# Mutating a minibinder against a MerR family DNA-binding protein

The target is a MerR family DNA-binding protein from Hyphomicrobiaceae, possibly a single domain of it. The site lies near its N-terminus, where short helices sit beside a pair of strands joined by a loop.

Target sequence: MSKALTIGTLARRMGVQTSAVRFYERQGLIASERLANGYRVYGEDAAQALAFICRAKALGFSLDQIAEILEIRRAGSAPCGCVKDIIERNLADVERKLAELSRLRRELKAIAARPAPSAPVVKVCPMIEAAR

The starting binder, 75 residues long: SDYMTKEELRAFVSIGLAFNARMRELLKRGNAGDPEAYAAYMALREEQIEYLRIVAGDDDDEYLDEFYDDLFAGV

Backbone model:
Amino acid sequence: MSKALTIGTLARRMGVQTSAVRFYERQGLIASERLANGYRVYGEDAAQALAFICRAKALGFSLDQIAEILEIRRAGSAPCGCVKDIIERNLADVERKLAELSRLRRELKAIAARPAPSAPVVKVCPMIEAAR
Amino acid sequence: SDYMTKEELRAFVSIGLAFNARMRELLKRGNAGDPEAYAAYMALREEQIEYLRIVAGDDDDEYLDEFYDDLFAGV
């Protein structure tokens, strides 16, 4: 191991608790190495896996989906048929999320482009009523 | 950098091995019925925990419990 992170440093780097790192390790999503003194440390592969886990969770991927993608990374240079199926399913889900975000962006732009009313009444924001 | 350098790793391992050797001896005597040895083991464990907090940024009690359980299994 050419360089190493402790659990505290790894967790702090990603803005997560050490309990989350331990959880992902128990799930087999990241791996530690033992030093001669028995202490567990994390190398570059573990840091990259954790960074991916954090990004994918932020995008709304489930832990099961994240595990599948990480297995693709471990499969090496030539994916088998089942790995290709996993890739295709995850890509389709990404495309669907992009389309949903694109639609939301258009809706918000339309709301923001509506003119403000000239005379307010007590009740409801006119931009909300006009947005339908 | 966040990573430990080669020199930092070497020192961390060396200091840890010294703690482990002393703690193993004390725990062995404590388990054989020497309560002063067991008290010394617990005091040294507290010293190492503070060292780990400072040097490794480790304050996860569950992680530390697993570390000691693995290290002294069968003592």
């Amino acid at each position: 191991m050419s360089k190493a992170l402790t659990i505290g440093t790894l967790a702090r780097r990603m803005g997560v608790q050490t309990s989350a790192v331990r959880f992902y390790e128990r799930q087999g999503l990241i791996a530690s190495e033992r030093l001669a003194n028995g202490y567990r440390v994390y190398g570059e592969d573990a840091a990259q896996a954790l960074a991916f886990i954090c990004r994918a969770k932020a995008l709304g991927f489930s832990l099961d989906q994240i595990a599948e993608i990480l297995e693709i990374r471990r499969a090496g240079s030539a994916p088998c048929g089942c790995v290709k199926d996993i890739i295709e399913r995850n890509l389709a889900d990404v495309e669907r999320k992009l389309a949903e975000l694109s639609r939301l962006r258009r809706e918000l732009k339309a709301i923001a482009a509506r003119p403000a009313p000239s005379a307010p009444v007590v009740k409801v924001c006119p931009m909300i009523e006009a947005a339908r | 950098s966040d990573y430990m350098t080669k020199e930092e790793l070497r020192a961390f391992v060396s200091i840890g091995l010294a703690f482990n050797a002393r703690m193993r001896e004390l725990l062995k005597r404590g388990n054989a019925g020497d309560p002063e040895a067991y008290a010394a083991y617990m005091a040294l464990r507290e010293e190492q925990i503070e060292y780990l907090r400072i040097v490794a940024g480790d304050d996860d009690d569950e992680y530390l419990d697993e570390f000691y359980d693995d290290l002294f299994a069968g003592v």

All structures and binding effects here are computed, not measured. Each design mutates the binder and is compared with the current lead, the best design so far.

## 1. Leu9→Ile

Leu9, in the binder's first helix, rests against target Ala4 and Leu35. Swapping in isoleucine is expected to enhance affinity, and this design becomes the current lead.

Ile9 keeps both contacts and adds target Lys3. It is similarly hydrophobic but branches closer to the backbone, which may suit this patch better.

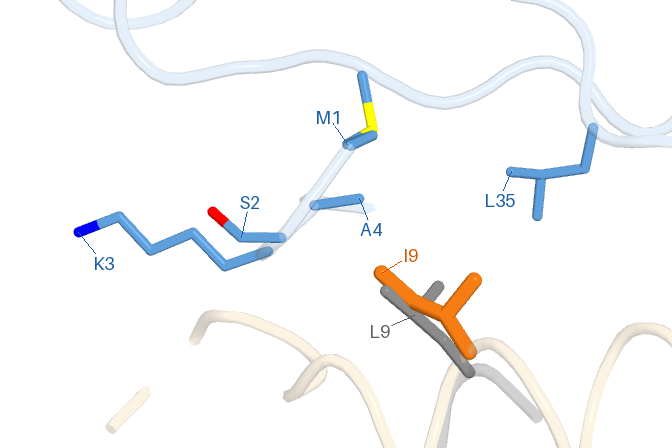
Leu9→Ile beside target Lys3, Ala4 and Leu35, with the old side chain gray, the new one orange and target residues blue. Dashes in these pictures mark polar contacts in a single prediction; the text counts only contacts that most of the models share.

## 2. Phe12→Leu and Ala56→Leu

Phe12, in the first helix, lies against target Leu35 and Tyr39 and makes a backbone hydrogen bond to Asn37. Ala56, in the second helix, touches target Thr6 and bonds to it through its backbone. Predicted binding is much weaker.

No reliable binding arrangement emerges. Losing the aromatic ring or crowding Thr6 could be responsible.

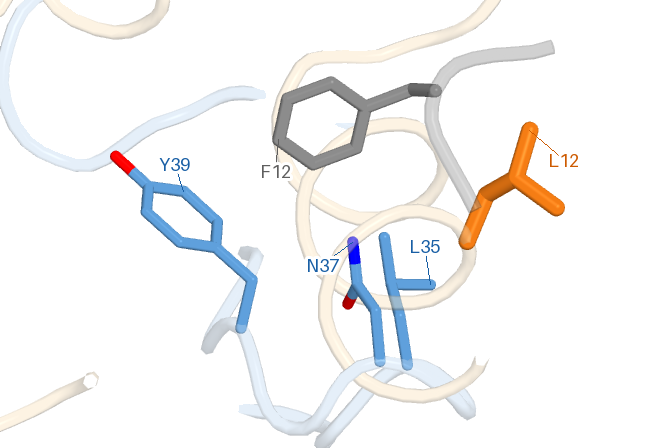
Phe12→Leu, overlaid on the lead's pose, near target Leu35, Asn37 and Tyr39.

## 3. Asp58→Leu

Asp58, in the loop after the binder's second helix, touches and hydrogen-bonds to target Tyr39. The leucine version is expected to be a weaker binder, so Asp58 stays.

Leu58 still touches the tyrosine but has no side-chain oxygen to accept a hydrogen bond. That loss probably outweighs a salt bridge gained between binder Glu66 and target Arg22.

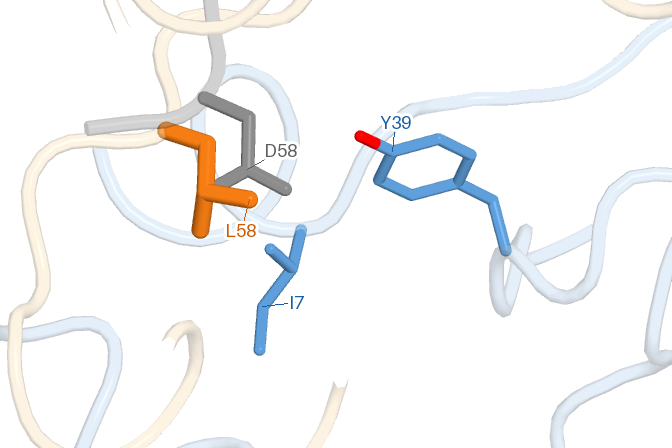
Asp58→Leu with target Ile7 and Tyr39.

## 4. Tyr3→Gly and Asp60→Ser

Both sit in binder loops. Tyr3 covers target Lys3, Ala4, Leu5 and Arg13, hydrogen-bonding to the last. Asp60 hydrogen-bonds to target Thr18 and forms a salt bridge with Arg22. This design is far less likely to bind, by the model.

Its position on the target is uncertain. One mutation removes a broad ring and the other a charge, and either might be costly.

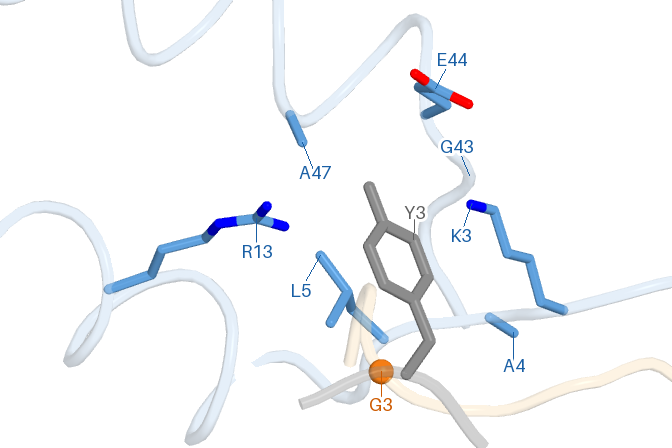
Tyr3→Gly, overlaid on the lead's pose, near target Lys3, Ala4, Leu5 and Arg13.

## 5. Leu52→His

Leu52, in the second helix, leans on target Tyr39. With histidine, predicted binding is about the same, and the current lead stands.

His52 also meets Tyr39. Elsewhere, binder Asp58 and Asp59 gain polar contacts with target Arg22 and Thr18, while hydrogen bonds to target Arg13, Asn37 and Arg40 disappear. These changes may roughly cancel.

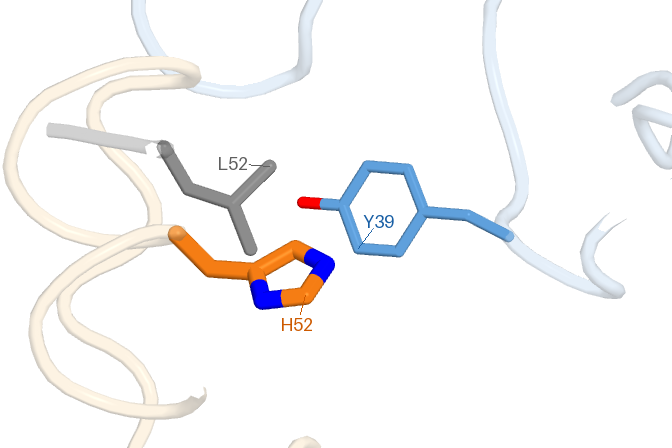
Leu52→His next to target Tyr39.

## 6. Leu17→Ala and Leu52→Gln

Leu17, in the first helix, touches target Asn37, while Leu52 touches Tyr39. The pair of mutations is expected to reduce affinity sharply.

The model cannot place this binder with confidence. Giving up two hydrophobic side chains may weaken the interface or the binder's own helix packing.

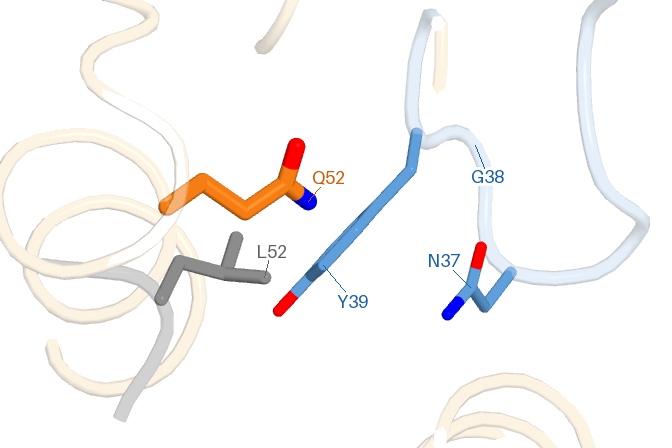
Leu52→Gln near target Asn37, Gly38 and Tyr39.

## 7. Phe12→Gly and Gly16→Met

Phe12 spans target Leu35 and Tyr39, and Gly16, one helical turn along, only grazes target Asn37. The result is expected to be a much weaker binder.

Again there is no dependable pose. Glycine removes the ring and tends to destabilize helices, while methionine may crowd the target's loop.

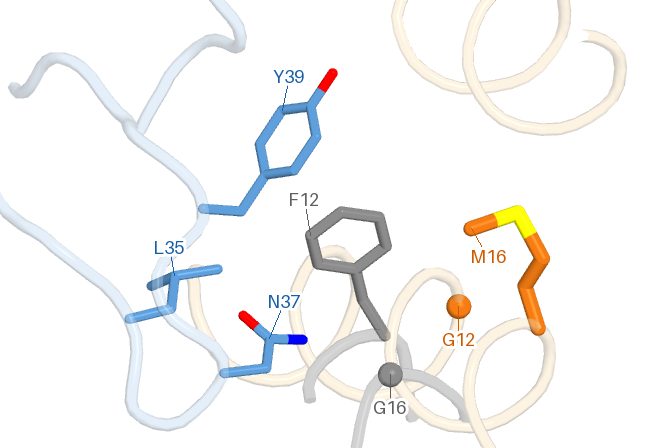
Phe12→Gly and Gly16→Met with target Leu35, Asn37 and Tyr39.

## 8. Phe12→Leu and Leu52→Phe

These two binder residues both contact target Tyr39, with Phe12 also reaching Leu35 and Asn37. Exchanging their side chains makes predicted binding far weaker.

Both positions keep their partners. Binder Tyr63 loses its hydrogen bond to the target's Arg40 backbone, and Asp59 gains one to Thr18, which hardly explains so large a drop. Every Phe12 replacement has fared badly, suggesting the ring matters, though each came with a second mutation.

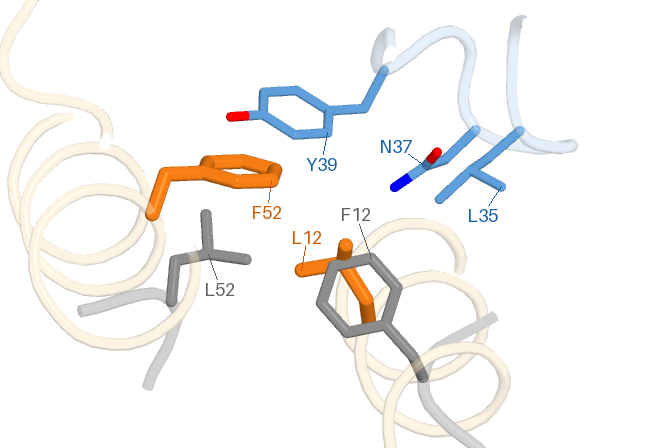
Phe12→Leu and Leu52→Phe around target Leu35, Asn37 and Tyr39.

## 9. Ala56→Ile and Phe67→Tyr

Ala56 sits on target Thr6, and Phe67, in the third helix, lies against target Gly38 and Tyr39. Expected affinity is essentially unchanged, and neither mutation is kept.

Ile56 still touches Thr6 but loses the backbone hydrogen bond. Tyr67 retains its packing and adds a hydrogen bond to the target's Asn37 backbone, possibly compensating.

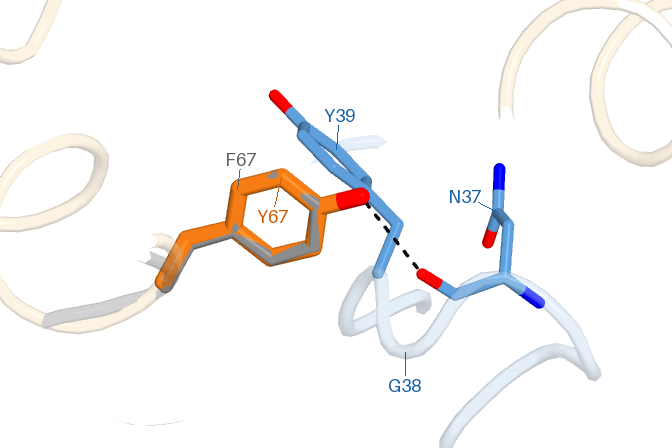
Phe67→Tyr beside target Asn37, Gly38 and Tyr39.

## 10. Gly16→Leu and Asp70→Asn

Gly16 just brushes target Asn37, and Asp70, in the third helix, forms a salt bridge with target Arg34. By the model, this design is much less likely to bind.

Leu16 presses against Asn37, and binder Phe12 and Asn20 lose their hydrogen bonds to that residue. Neutral Asn70 finds no lasting partner. Both crowding and the lost charge are plausible causes.

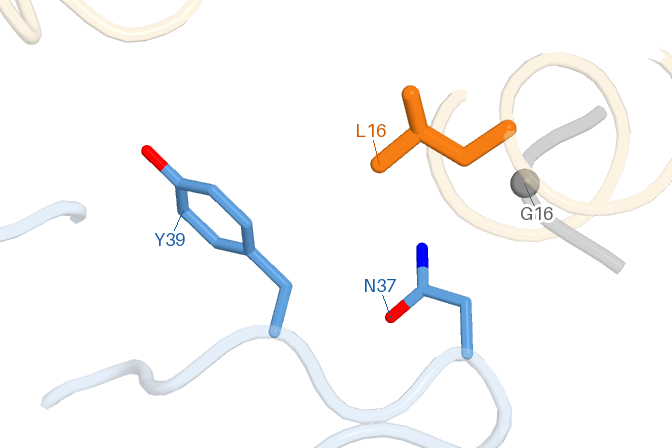
Gly16→Leu near target Asn37 and Tyr39.

## 11. Asp60→Glu

Asp60 engages target Thr18 and Arg22 from its loop. Glutamate, with the same charge and one more methylene, is expected to reduce affinity greatly.

No trustworthy pose is found. Because this mutation stands alone, charge is evidently not enough. Aspartate's short reach probably positions the carboxylate or shapes the loop.

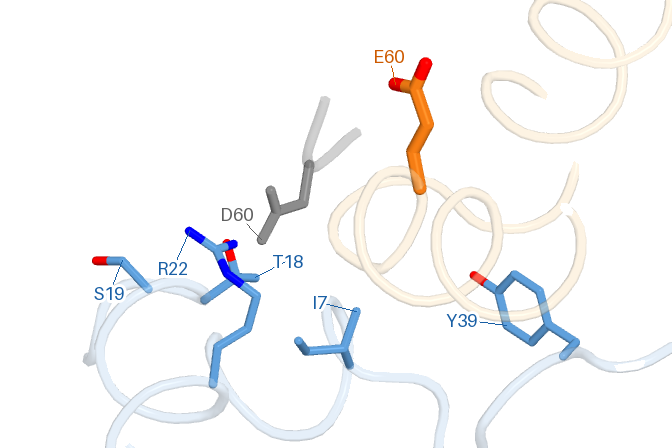
Asp60→Glu, overlaid on the lead's pose, near target Thr18, Ser19 and Arg22.

## 12. Asp58→Ala and Glu62→Ile

In the same loop, Asp58 hydrogen-bonds to target Tyr39 and Glu62 forms a salt bridge with target Arg22. Predicted binding is weaker after these two mutations.

Ala58 touches Tyr39 without the hydrogen bond, and Ile62 only skims target Arg26. Binder Asp60 also loses its bridge to Arg22, although Glu66 gains one. Removing two acids probably suits this arginine-rich surface poorly.

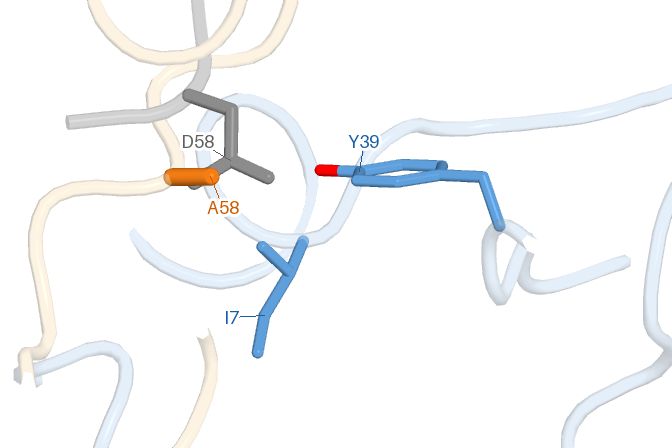
Asp58→Ala with target Ile7 and Tyr39.

## 13. Val13→Leu and Leu52→Ile

Val13, in the first helix, contacts target Leu35, and Leu52 contacts Tyr39. This combination is expected to be a far weaker binder.

Leu13 meets target Ala36 and Asn37 instead of Leu35, and binder Phe12 loses its backbone bond to Asn37. Ile52 stays on Tyr39. The longer side chain at 13 may disturb the fit, but its effect is not isolated.

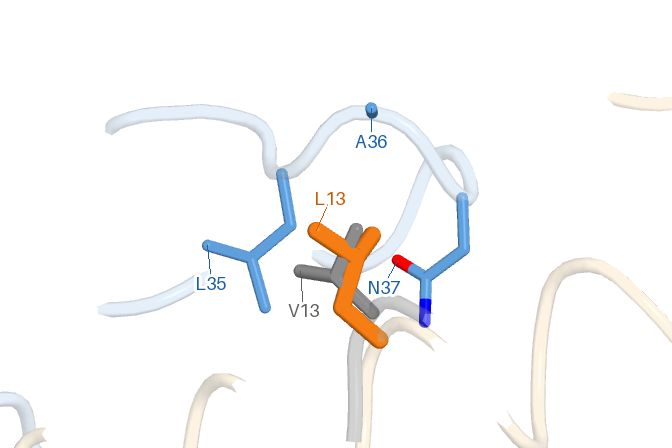
Val13→Leu beside target Leu35, Ala36 and Asn37.

## 14. Lys6→Asp and Phe67→Glu

Lys6, in the first helix, touches target Ser2 and shares a backbone hydrogen bond with it. Phe67 lies against target Gly38 and Tyr39. Predicted binding is stronger, and both mutations join Ile9 in the current lead.

Asp6 makes only a glancing contact with target Met1, while Glu67 forms a salt bridge with target Arg34. Binder Asp60 gives up its Arg22 bridge but gains hydrogen bonds to the backbone of target Thr18 and Ser19. A more negative binder plausibly suits this basic surface, though neither mutation can take sole credit.

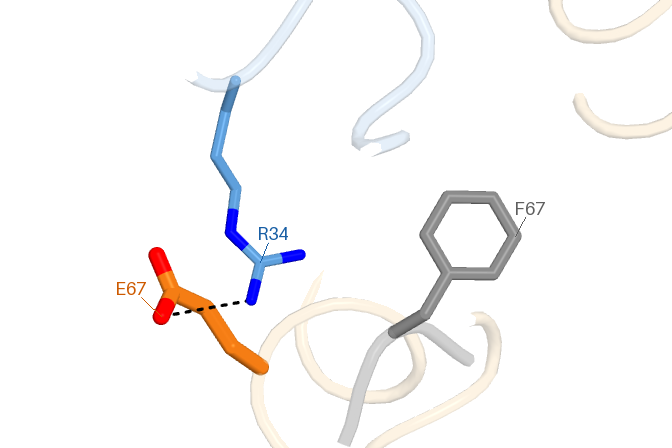
Phe67→Glu with target Arg34, the old binder overlaid on the new pose.

## 15. Asp59→Glu and Tyr68→Trp

Loop residue Asp59 scarcely reaches target Thr18, while Tyr68, in the third helix, now covers target Gly38 and Tyr39. The mutations are expected to reduce affinity and are dropped.

Glu59 remains peripheral, Trp68 holds no stable contact, and the binder shifts. Binder Gln48 leaves Tyr39 and Val13 loses its backbone bond to Asn37, although Asp58 gains bonds to Arg22 and Tyr39. Tryptophan may fit poorly where tyrosine sat.

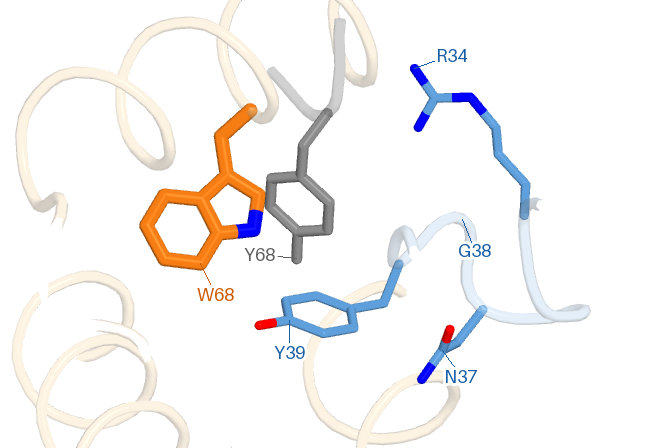
Tyr68→Trp near target Arg34, Asn37, Gly38 and Tyr39.

## 16. Glu67→Ser and Tyr68→Phe

Glu67 pairs with target Arg34, and Tyr68 rests on target Gly38 and Tyr39. This design is less likely to bind, according to the model.

Neither new residue keeps a consistent hold on the target, and binder Asp60 loses hydrogen bonds to Thr18. The missing charge may be responsible, though the missing hydroxyl of Tyr68 could contribute.

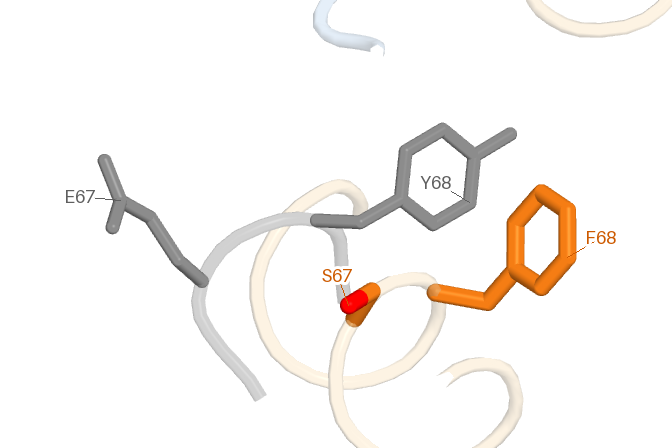
Glu67→Ser and Tyr68→Phe, with the old binder overlaid on the new pose.

## 17. Glu67→Gln

Here the acid that bridges to target Arg34 becomes an amide of nearly the same size. Predicted binding is much weaker.

Gln67 touches target Tyr39 instead. Binder Val13 and Gln48 lose their bonds to Asn37 and Tyr39, while Asp58 and Asp60 regain theirs to Tyr39 and Arg22. This lone mutation suggests that the charge at 67 helps hold the current lead in place.

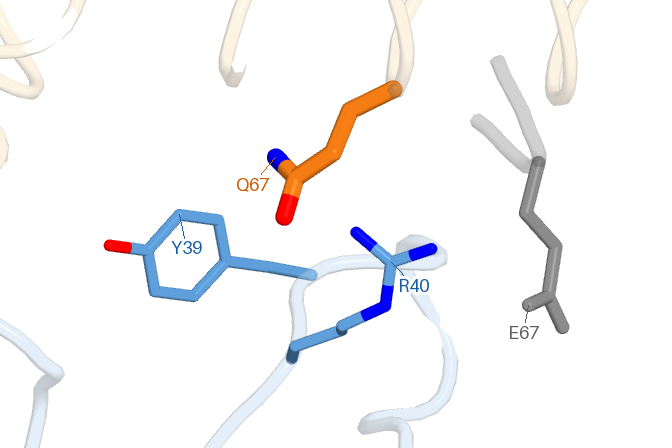
Glu67→Gln near target Tyr39 and Arg40, with the old binder overlaid on the new pose.

## 18. Glu62→Tyr

Glu62 now nestles among target Ile7, Thr18, Ser19 and Arg22, with a backbone hydrogen bond to Arg40. Tyrosine is expected to leave affinity about where it was, so Glu62 stays.

Tyr62 keeps the backbone bond, still touches Ile7 and Arg22, and hydrogen-bonds to target Glu25. Binder Asp60 loses backbone-mediated bonds to Thr18, perhaps offsetting the gain.

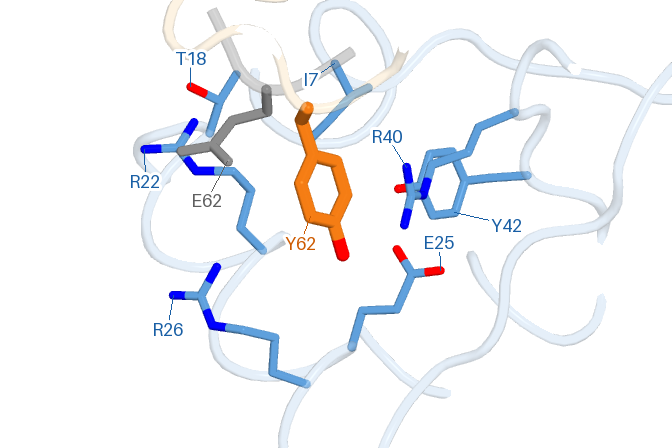
Glu62→Tyr among target Ile7, Thr18, Arg22, Glu25 and Arg40.

## What this target wants from a binder

The best design overall is design 14, carrying Lys6→Asp, Leu9→Ile and Phe67→Glu. It is expected to be a much stronger binder than the starting sequence, and its interface is modelled with confidence.

Final sequence: SDYMTDEEIRAFVSIGLAFNARMRELLKRGNAGDPEAYAAYMALREEQIEYLRIVAGDDDDEYLDEEYDDLFAGV

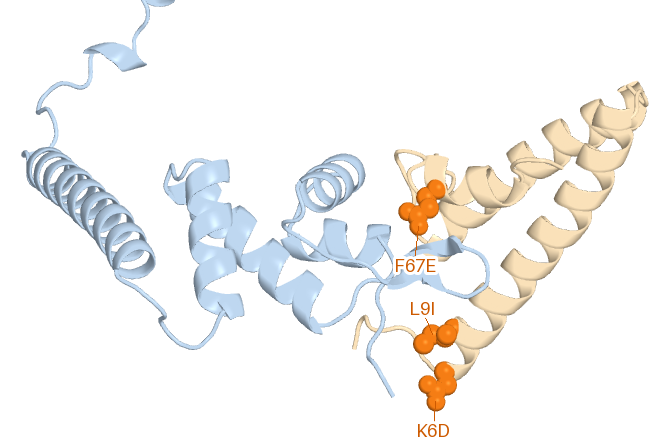
The whole final complex, with the target pale blue, the binder pale orange and side chains that differ from the start as orange spheres.

The predictions favor a close fit around the target's Leu35 to Tyr39 stretch. On the binder, that means aromatic Phe12 and Tyr68, compact Val13, tiny Gly16 and hydrophobic Leu17, with Asn20 and Gln48 supplying hydrogen bonds. Position 52 accepts leucine or histidine against target Tyr39. At the target's N-terminus, binder Tyr3 provides packing, and Met4 and Ala56 make backbone hydrogen bonds. Isoleucine is preferred to leucine at binder position 9, though it has no steady target contact in the final model.

They also favor well-placed acids. Binder Asp60 bonds to target Thr18 and Ser19, Glu67 pairs with Arg34, and Asp65 bridges Arg22, Arg34 and Arg40. Nearby, binder Tyr63 anchors to the backbone of target Ile7 and Arg40, while position 62 tolerates glutamate or tyrosine.

The clearest things to avoid, each tested alone, are lengthening Asp60, turning Glu67 into its amide and replacing Asp58 with leucine. Shrinking Phe12, enlarging positions 13 or 16 and replacing Tyr68 also look unfavorable in the predictions, but that evidence comes only from paired mutations.